Nanobody variants against a bacterial DUF4160 domain-containing protein

The target was a bacterial DUF4160 domain-containing protein: MKRTGAFFDHAATRTMPKLSEFYGIQIFIYGREHGIPHFHAKYQGSEIVIAIGTLAVLEGSIAGRAFGLVMEWAALHNAELSAAWAALQSGNVPARIEPLK

The starting nanobody, numbered sequentially like the target, was: QVQLVESGGALVQPGGSLRLSCAASGFTFNSIMMRWYRQAPGKEREWVAAILLRSGVATYEDSVKGRFTISRDDARNTVYLQMNSLKPEDTAVYYCAAQDFELKPDTGHVRVYDHWGQGTQVTVSS

Co-folded model of the target and the binder:
């Protein structure tokens, strides 16, 4: 059974905390998502989804410069990303994470 | 022609230690990251550890934290997995993988490629 976007109201049923922002890149995790721990990075209208532990690209893409910055940031803050995921899955507010310098 | 060759798999007793090697050829250590996976008989392949080659930052699957350490040797173009306090549940074929990328010519967006080794057998048994 497949859900559609019309059947799944993002604005009403999902929390989407912004964990960090740097160089025009916004980092989010979303509540009520299941599967392997992951985060989203948005840049100039594009979006990429990356696994937290492995840093594997799960879907999407962004411009190469932004991708390199996201990977550098995520490697430095992987423990904090894991904690943010766990907090959100437990119904708590995740901590903000320091931006890439 | 990227090639990854694992070595160091062996039969060891529970509580023992073993170091696996993944030698890379055909590219430099500038790939985004190297990972270790493992696959036990009849089970799906699972992620074990990763190291981001530029920074040296490592991440681990929860069941191996504190027991396994991933590291690199730039001079030898090799990544290691040091496995301590081995348990029978660690028995598996261990694979290394490299994530690499290129820019799509039409968008400048990334395309990600994975390269895999052939695996090395680790057996933990009395």
């Amino acid at each position: 059974m497949k859900r559609t976007g019309a059947f799944f109201d993002h604005a009403a049923t999902r929390t989407m905390p912004k964990l960090s922002e740097f160089y025009g890149i916004q980092i989010f995790i979303y509540g009520r998502e299941h599967g392997i721990p992951h985060f989203h990075a948005k840049y100039q209208g594009s979006e990429i989804v990356i696994a937290i532990g492995t840093l594997a690209v799960l879907e999407g893409s962004i411009a190469g410069r932004a991708f390199g910055l996201v990977m550098e940031w995520a490697a430095l803050h992987n423990a904090e990303l894991s904690a943010a995921w766990a907090a959100l899955q437990s119904g708590n507010v995740p901590a903000r994470i320091e931006p890439l310098k | 022609q990227v090639q990854l060759v694992e070595s160091g798999g062996a039969l060891v007793q529970p509580g023992g230690s073993l170091r696996l090697s993944c030698a890379a050829s055909g590219f430099t250590f500038n790939s985004i990251m190297m990972r270790w996976y493992r696959q036990a008989p009849g089970k799906e392949r699972e992620w074990v550890a990763a190291i981001l080659l530029r920074s040296g930052v490592a991440t681990y699957e929860d069941s191996v934290k504190g027991r396994f350490t991933i590291s690199r040797d730039d001079a030898r173009n090799t990544v290691y997995l040091q496995m301590n306090s081995l348990k029978p549940e660690d028995t598996a074929v261990y694979y290394c993988a490299a994530q690499d990328f290129e820019l799509k010519p039409d968008t400048g967006h990334v395309r990600v490629y994975d390269h895999w080794g052939q695996g090395t057998q680790v057996t933990v048994s009395s």

All structures and shifts in binding were computed, not measured.

Trial 1 combined p.Thr59Tyr + p.His109Ser, and the modelled interaction got weaker. In CDR2, Thr59 had hydrogen-bonded to the target's Gly53 backbone, while His109 in CDR3 had bonded to target Ser61 and rested against Ile62 and Ala63. The variant could not be placed reliably, leaving the cause open.

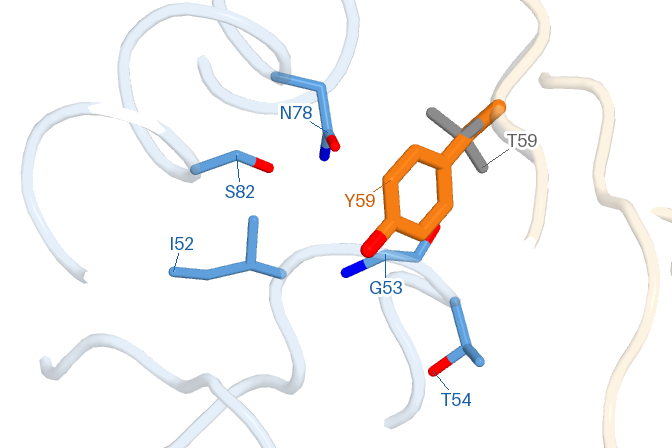
The p.Thr59Tyr variant is laid onto the earlier pose, with the old side chain gray, the new one orange and target residues, including Gly53 and Asn78, blue. Each close-up shows one of several predicted models, with close polar atoms joined by dashes; the text goes by what most predictions agree on, which may be fewer bonds.

In trial 2, p.Gln99Met in CDR3 made the modelled interaction much stronger and was kept. Glutamine had only grazed the target's Leu55 to Val57, whereas methionine packed against Met71 on a target helix. A flexible, nonpolar chain probably suited this greasy surface better than an amide. The binder's Ile32 also reached target Met71, its Ser55 bonded to target Glu72, and its Val112 met target Phe67 as its Phe101 lost that contact.

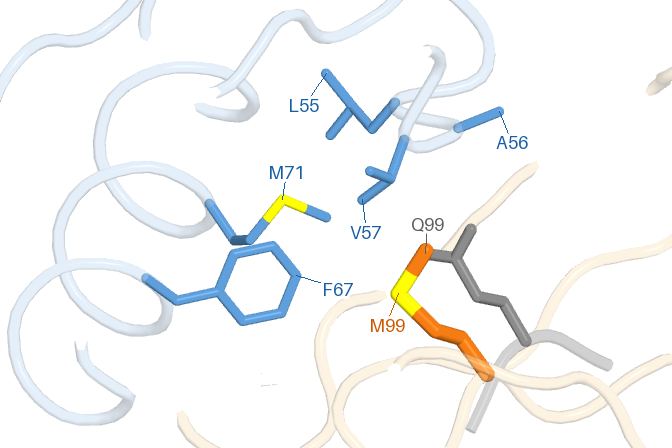
The p.Gln99Met change is shown with target Leu55, Val57, Phe67 and Met71.

Trial 3, p.Met33Tyr + p.Gly108Asp, greatly weakened the modelled interaction. In CDR1, Tyr33 retained methionine's contacts with target Leu55 and Met71 and bonded to the Thr54 backbone, while Asp108 in CDR3 kept a backbone bond to target Gly64. However, the binder's Arg35 and Ser55 lost their hydrogen bonds and its Ile32 left target Met71, suggesting that the added bulk disturbed neighbouring contacts.

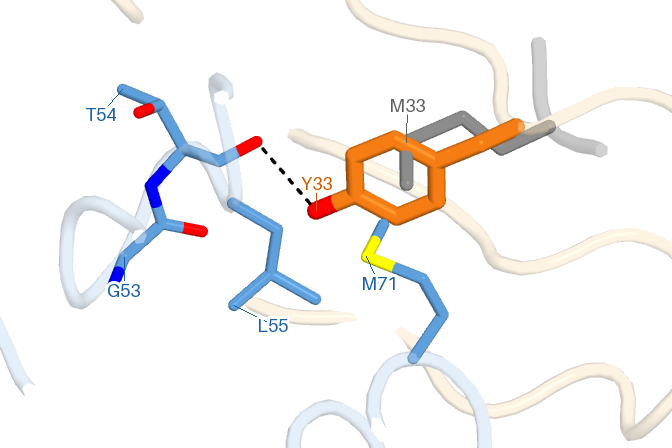
Target Thr54, Leu55 and Met71 appear beside p.Met33Tyr.

With p.Leu52Thr + p.His109Pro in trial 4, the modelled interaction became far weaker. Leu52 in CDR2 had lain against the target's helical Glu72 and Ala75, and no dependable arrangement emerged for the variant. Threonine may have covered that helix poorly, or proline may have distorted CDR3 beside target Ser61.

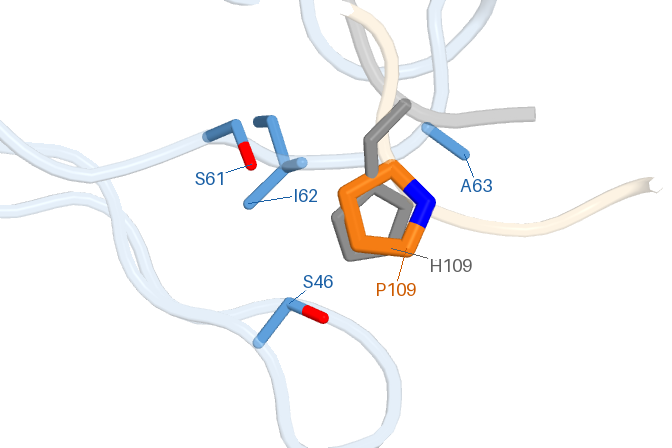
This view shows p.His109Pro with target Ser61, Ile62 and Ala63.

Trial 5 introduced p.Val110Met + p.Val112Phe in CDR3 and sharply weakened the modelled interaction. Both valines had touched target Phe67, with Val110 also pairing its backbone with that of target Ile62. The variant's position was uncertain, but the larger side chains may have crowded this close fit.

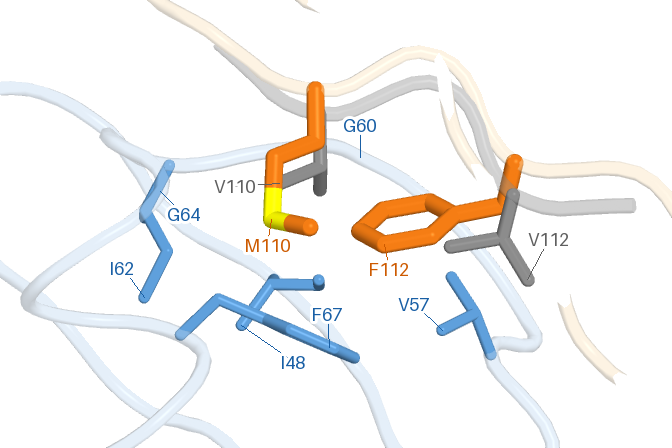
The changes p.Val110Met + p.Val112Phe are drawn with target Val57, Ile62 and Phe67.

Trial 6, p.Met33Ala + p.His109Gly, left the modelled interaction about the same and was not adopted. Ala33 gave up the packing against target Leu55 and Met71, and Gly109 lost the bond to target Ser61. Possibly in compensation, the binder's Val110 formed a backbone bond to Ser61 and its Phe101 returned to target Phe67. Neither original side chain appeared indispensable.

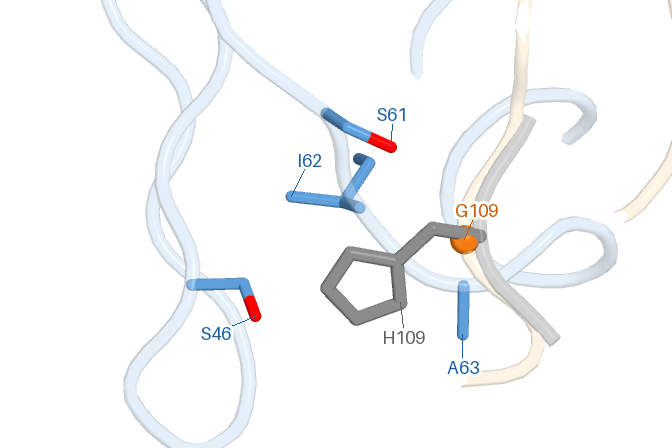
Target Ser61, Ile62 and Ala63 are shown around p.His109Gly.

In trial 7, p.Ser31Thr + p.Met34Ala gave a stronger modelled interaction and became the best design so far. Neither CDR1 position held a steady target contact before or after, although the binder's Thr59 regained a bond to the target's Gly53 backbone. An effect on loop shape was plausible, but direct contacts did not explain the gain.

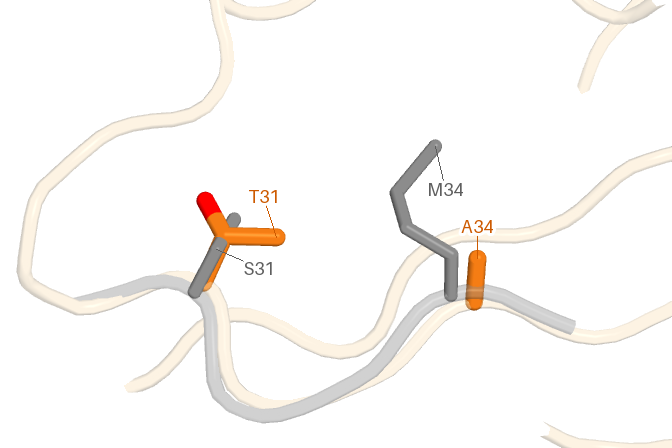
The changes p.Ser31Thr + p.Met34Ala are shown with no target residue near enough to draw.

Trial 8 paired p.Thr59Met + p.His109Ile, and the modelled interaction weakened greatly. Met59 lay against target Leu55, Ala75 and Asn78, and Ile109 against target Ser61 and Ile62, but the side-chain hydrogen bonds to Gly53 and Ser61 were gone. Nonpolar packing apparently did not make up for them, though neither change could be blamed alone.

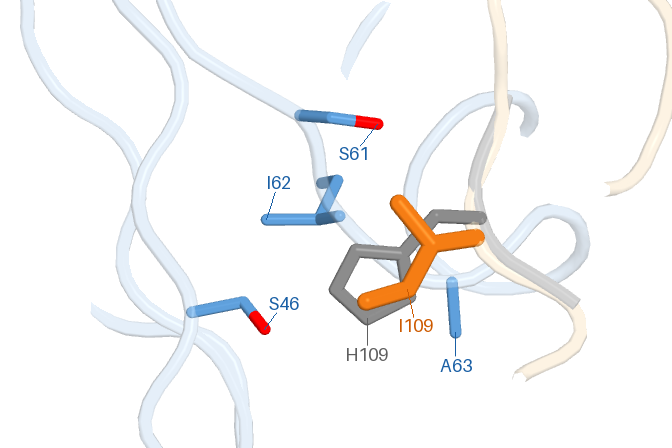
The p.His109Ile change appears with target Ser61, Ile62 and Ala63.

For trial 9, p.Leu103Thr + p.Val110Thr in CDR3 produced a weaker modelled interaction. Position 103 only skimmed target Gly64 either way. Thr110 kept valine's contacts and added a bond to the target's Ile62 backbone, while binder His109 slipped off target Ala63. Burying a hydroxyl beside target Phe67 may have cost more than the new bond returned.

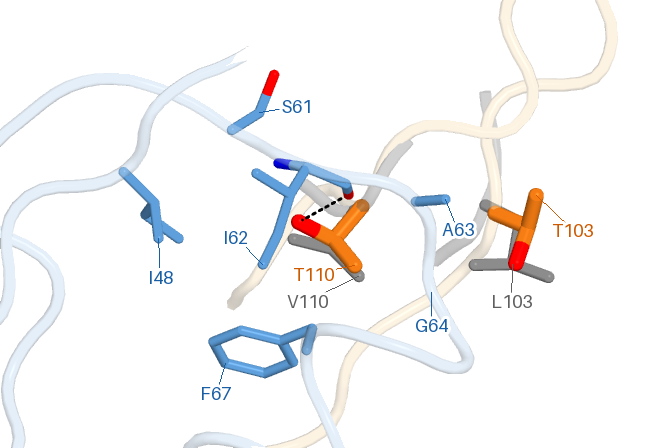
Target Ile62, Gly64 and Phe67 accompany p.Leu103Thr + p.Val110Thr.

Trial 10 brought in p.Thr59Tyr + p.Lys104Asn, which strengthened the modelled interaction and were carried forward. Tyr59 preserved the bond to the target's Gly53 backbone and the contact with Asn78, while spreading across Gly53, Leu55 and Ala75. In CDR3, Asn104 merely lost lysine's faint touch on target Ser61. A broad ring bearing a hydroxyl seemed the likelier contributor, but it was never tested alone, and trial 1 had gone the other way with a different partner and background.

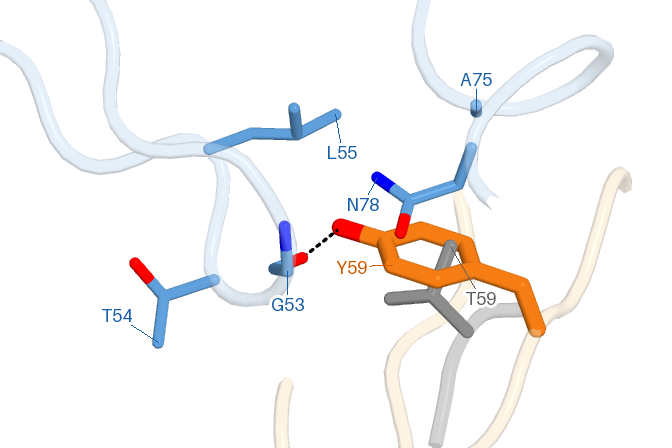
This close-up shows p.Thr59Tyr with target Gly53, Leu55, Ala75 and Asn78.

After p.Val57Glu + p.Gly108Tyr in trial 11, the modelled interaction was much weaker. The binder's Val57, in CDR2, had covered target Ala75 and Leu76. Glutamate kept only Leu76 and may have been repelled by target Glu72. Tyr108 also lost glycine's backbone bond to target Gly64, so either change could have hurt.

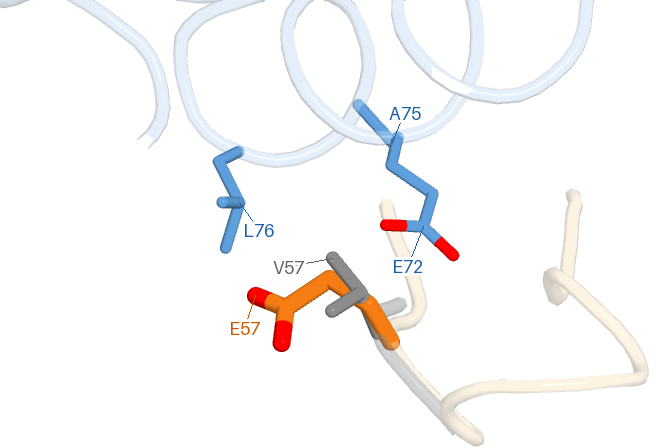
The p.Val57Glu change is drawn beside target Glu72, Ala75 and Leu76.

Trial 12, p.Ile32Val + p.Arg35Tyr in CDR1, weakened the modelled interaction substantially. The shorter Val32 still reached target Met71 but no longer Phe67, while Tyr35 maintained arginine's bond to the target's Thr54 backbone. Binder Met33 left target Leu55 and binder Ser55 lost its bond to target Glu72, suggesting a wider shift in fit.

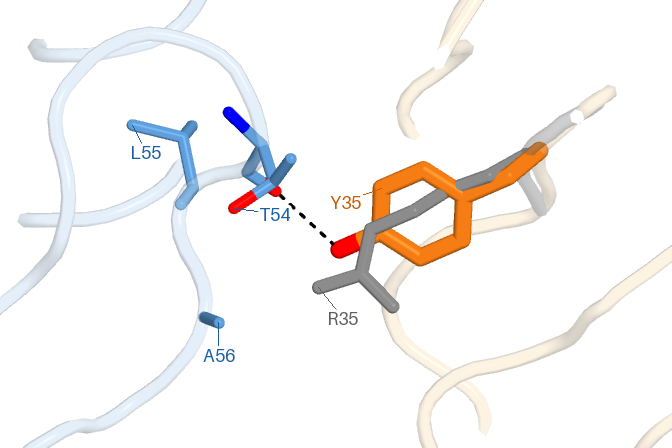
Target Thr54, Leu55 and Ala56 are shown with p.Arg35Tyr.

In trial 13, p.Leu52Lys + p.Leu103Ile made the modelled interaction far weaker. No reliable complex was obtained. Since Leu103 had hardly met the target, the likelier problem was a charge where Leu52 had packed against target Ala75, even with the acidic Glu72 nearby.

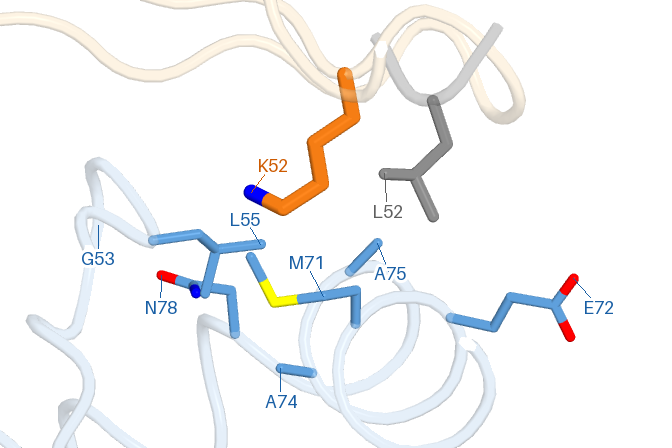
The p.Leu52Lys change appears among target Met71, Glu72 and Ala75.

Trial 14 tested p.Leu52His + p.Tyr59Gln, with a large drop in the strength of the modelled interaction. The variant's placement was unresolved. Both CDR2 residues had rested on target Ala75, and their more polar replacements may have matched that nonpolar patch poorly.

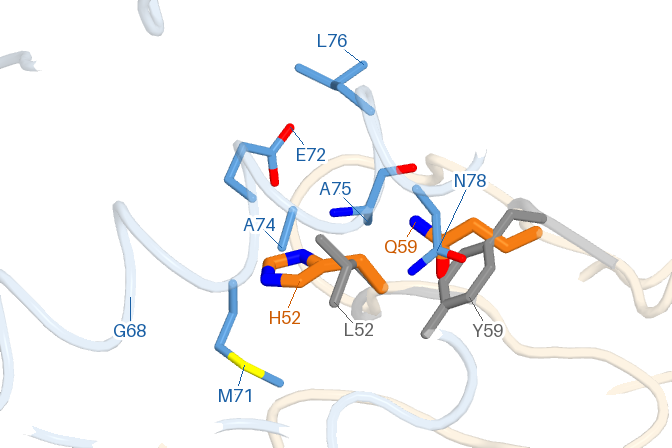
The p.Leu52His + p.Tyr59Gln variant is laid onto the earlier pose beside target Glu72, Ala75 and Asn78.

Trial 15 made the single change p.Val57Ala, and the modelled interaction got weaker. Alanine only brushed target Ala75 and Leu76, where valine had packed. Valine's branched, nonpolar side chain apparently supplied useful reach toward the helix.

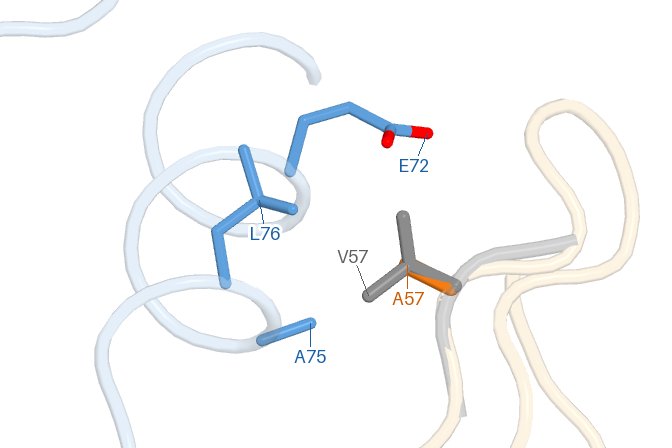
Target Glu72, Ala75 and Leu76 are drawn next to p.Val57Ala.

With p.Leu52Phe alone in trial 16, the modelled interaction became much weaker. Leucine's fit against target Glu72 and Ala75 gave way to an uncertain arrangement. Because phenylalanine is also hydrophobic, size and shape probably mattered here as well as polarity.

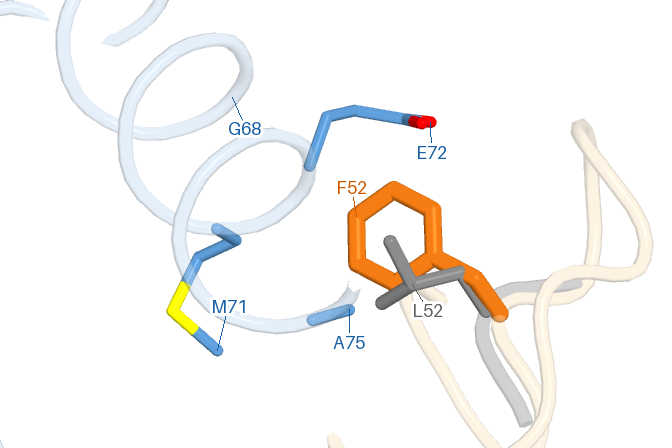
This view shows p.Leu52Phe with target Met71, Glu72 and Ala75.

Trial 17, p.Met99Tyr, greatly weakened the modelled interaction. Methionine had nestled against target Met71, whereas the tyrosine variant could not be positioned with confidence. A rigid ring may not have fitted the space that a flexible chain had filled.

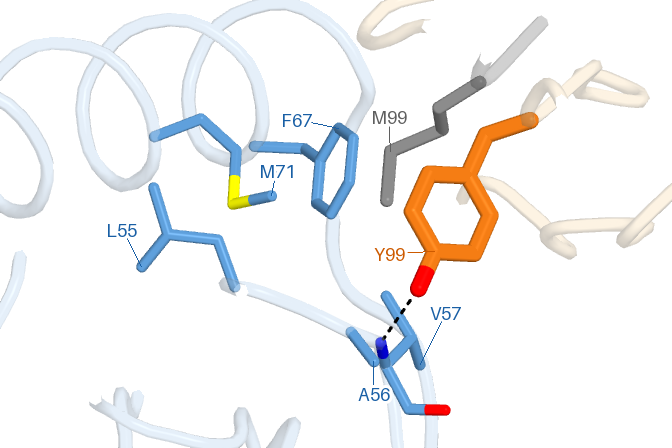
The p.Met99Tyr change is shown with target Leu55, Phe67 and Met71.

In trial 18, p.Gly108Asp left the modelled interaction essentially unchanged and was not kept. The bond to target Gly64 survived, consistent with its use of backbone atoms alone. This pointed toward Tyr33 as the main trouble in trial 3, although the background differed.

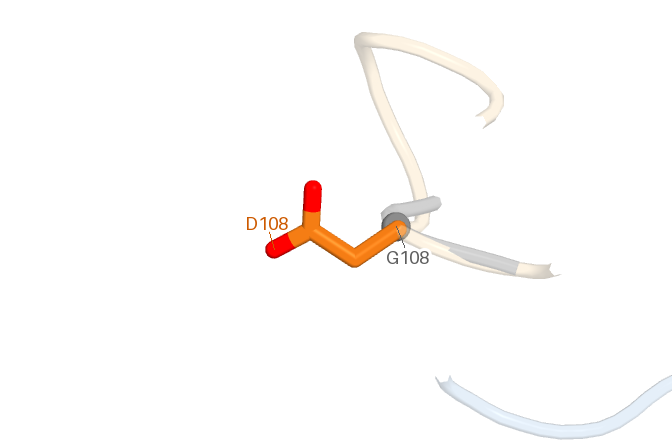
The p.Gly108Asp change appears with no target residue close enough to draw.

Trial 19 combined p.Leu52Phe + p.Met99Asp, and the modelled interaction was far weaker. No trustworthy placement emerged. Phe52 had already been damaging alone, and Asp99 may have added a penalty by putting a charge where methionine had met the target's nonpolar Met71.

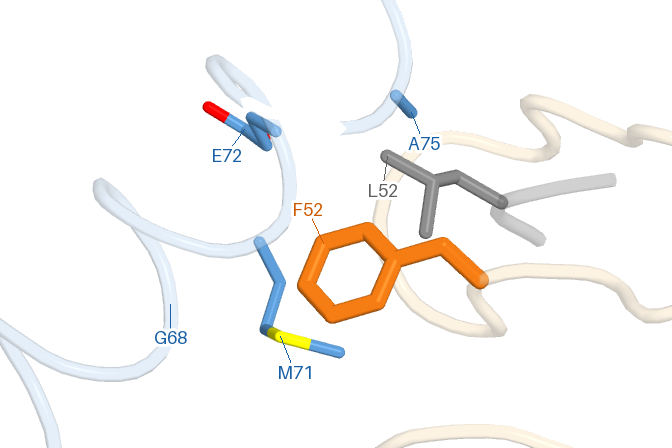
Target Gly68, Met71, Glu72 and Ala75 are shown with p.Leu52Phe.

The best design overall came from trial 10 and carried p.Ser31Thr + p.Met34Ala + p.Thr59Tyr + p.Gln99Met + p.Lys104Asn. Its interface was confidently predicted, and its modelled interaction was much stronger than that of the starting nanobody.

Its sequence was: QVQLVESGGALVQPGGSLRLSCAASGFTFNTIMARWYRQAPGKEREWVAAILLRSGVAYYEDSVKGRFTISRDDARNTVYLQMNSLKPEDTAVYYCAAMDFELNPDTGHVRVYDHWGQGTQVTVSS

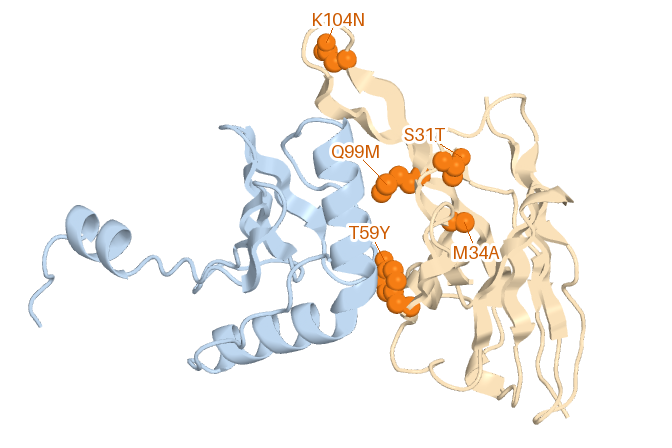
The whole final complex shows the target in pale blue, the binder in pale orange and the side chains that differ from the start as orange spheres.

The predictions favored a binder that covered the target's helical surface from Phe67 to Asn78 with nonpolar side chains of well-matched size. The clearest support was for a flexible methionine at binder position 99 against target Met71, leucine at 52 against target Glu72 and Ala75, and valine at 57 against target Ala75 and Leu76. Paired changes suggested keeping the binder's Ile32, Val110 and Val112 around target Phe67, and tyrosine at 59 to combine packing with a bond to target Gly53.

Around that core, the favored design had hydrogen bonds from its Arg35 and Ser55 to target Thr54 and Glu72, and backbone pairing from its positions 108 and 110 to target Gly64 and Ile62. The predictions tolerated aspartate at binder position 108, and alanine at 33 together with glycine at 109. They disfavored aromatic rings at 52 or 99, a shorter side chain at 57 and, on the less certain evidence of paired changes, charged or polar replacements in the core and extra bulk at 33, 110 or 112.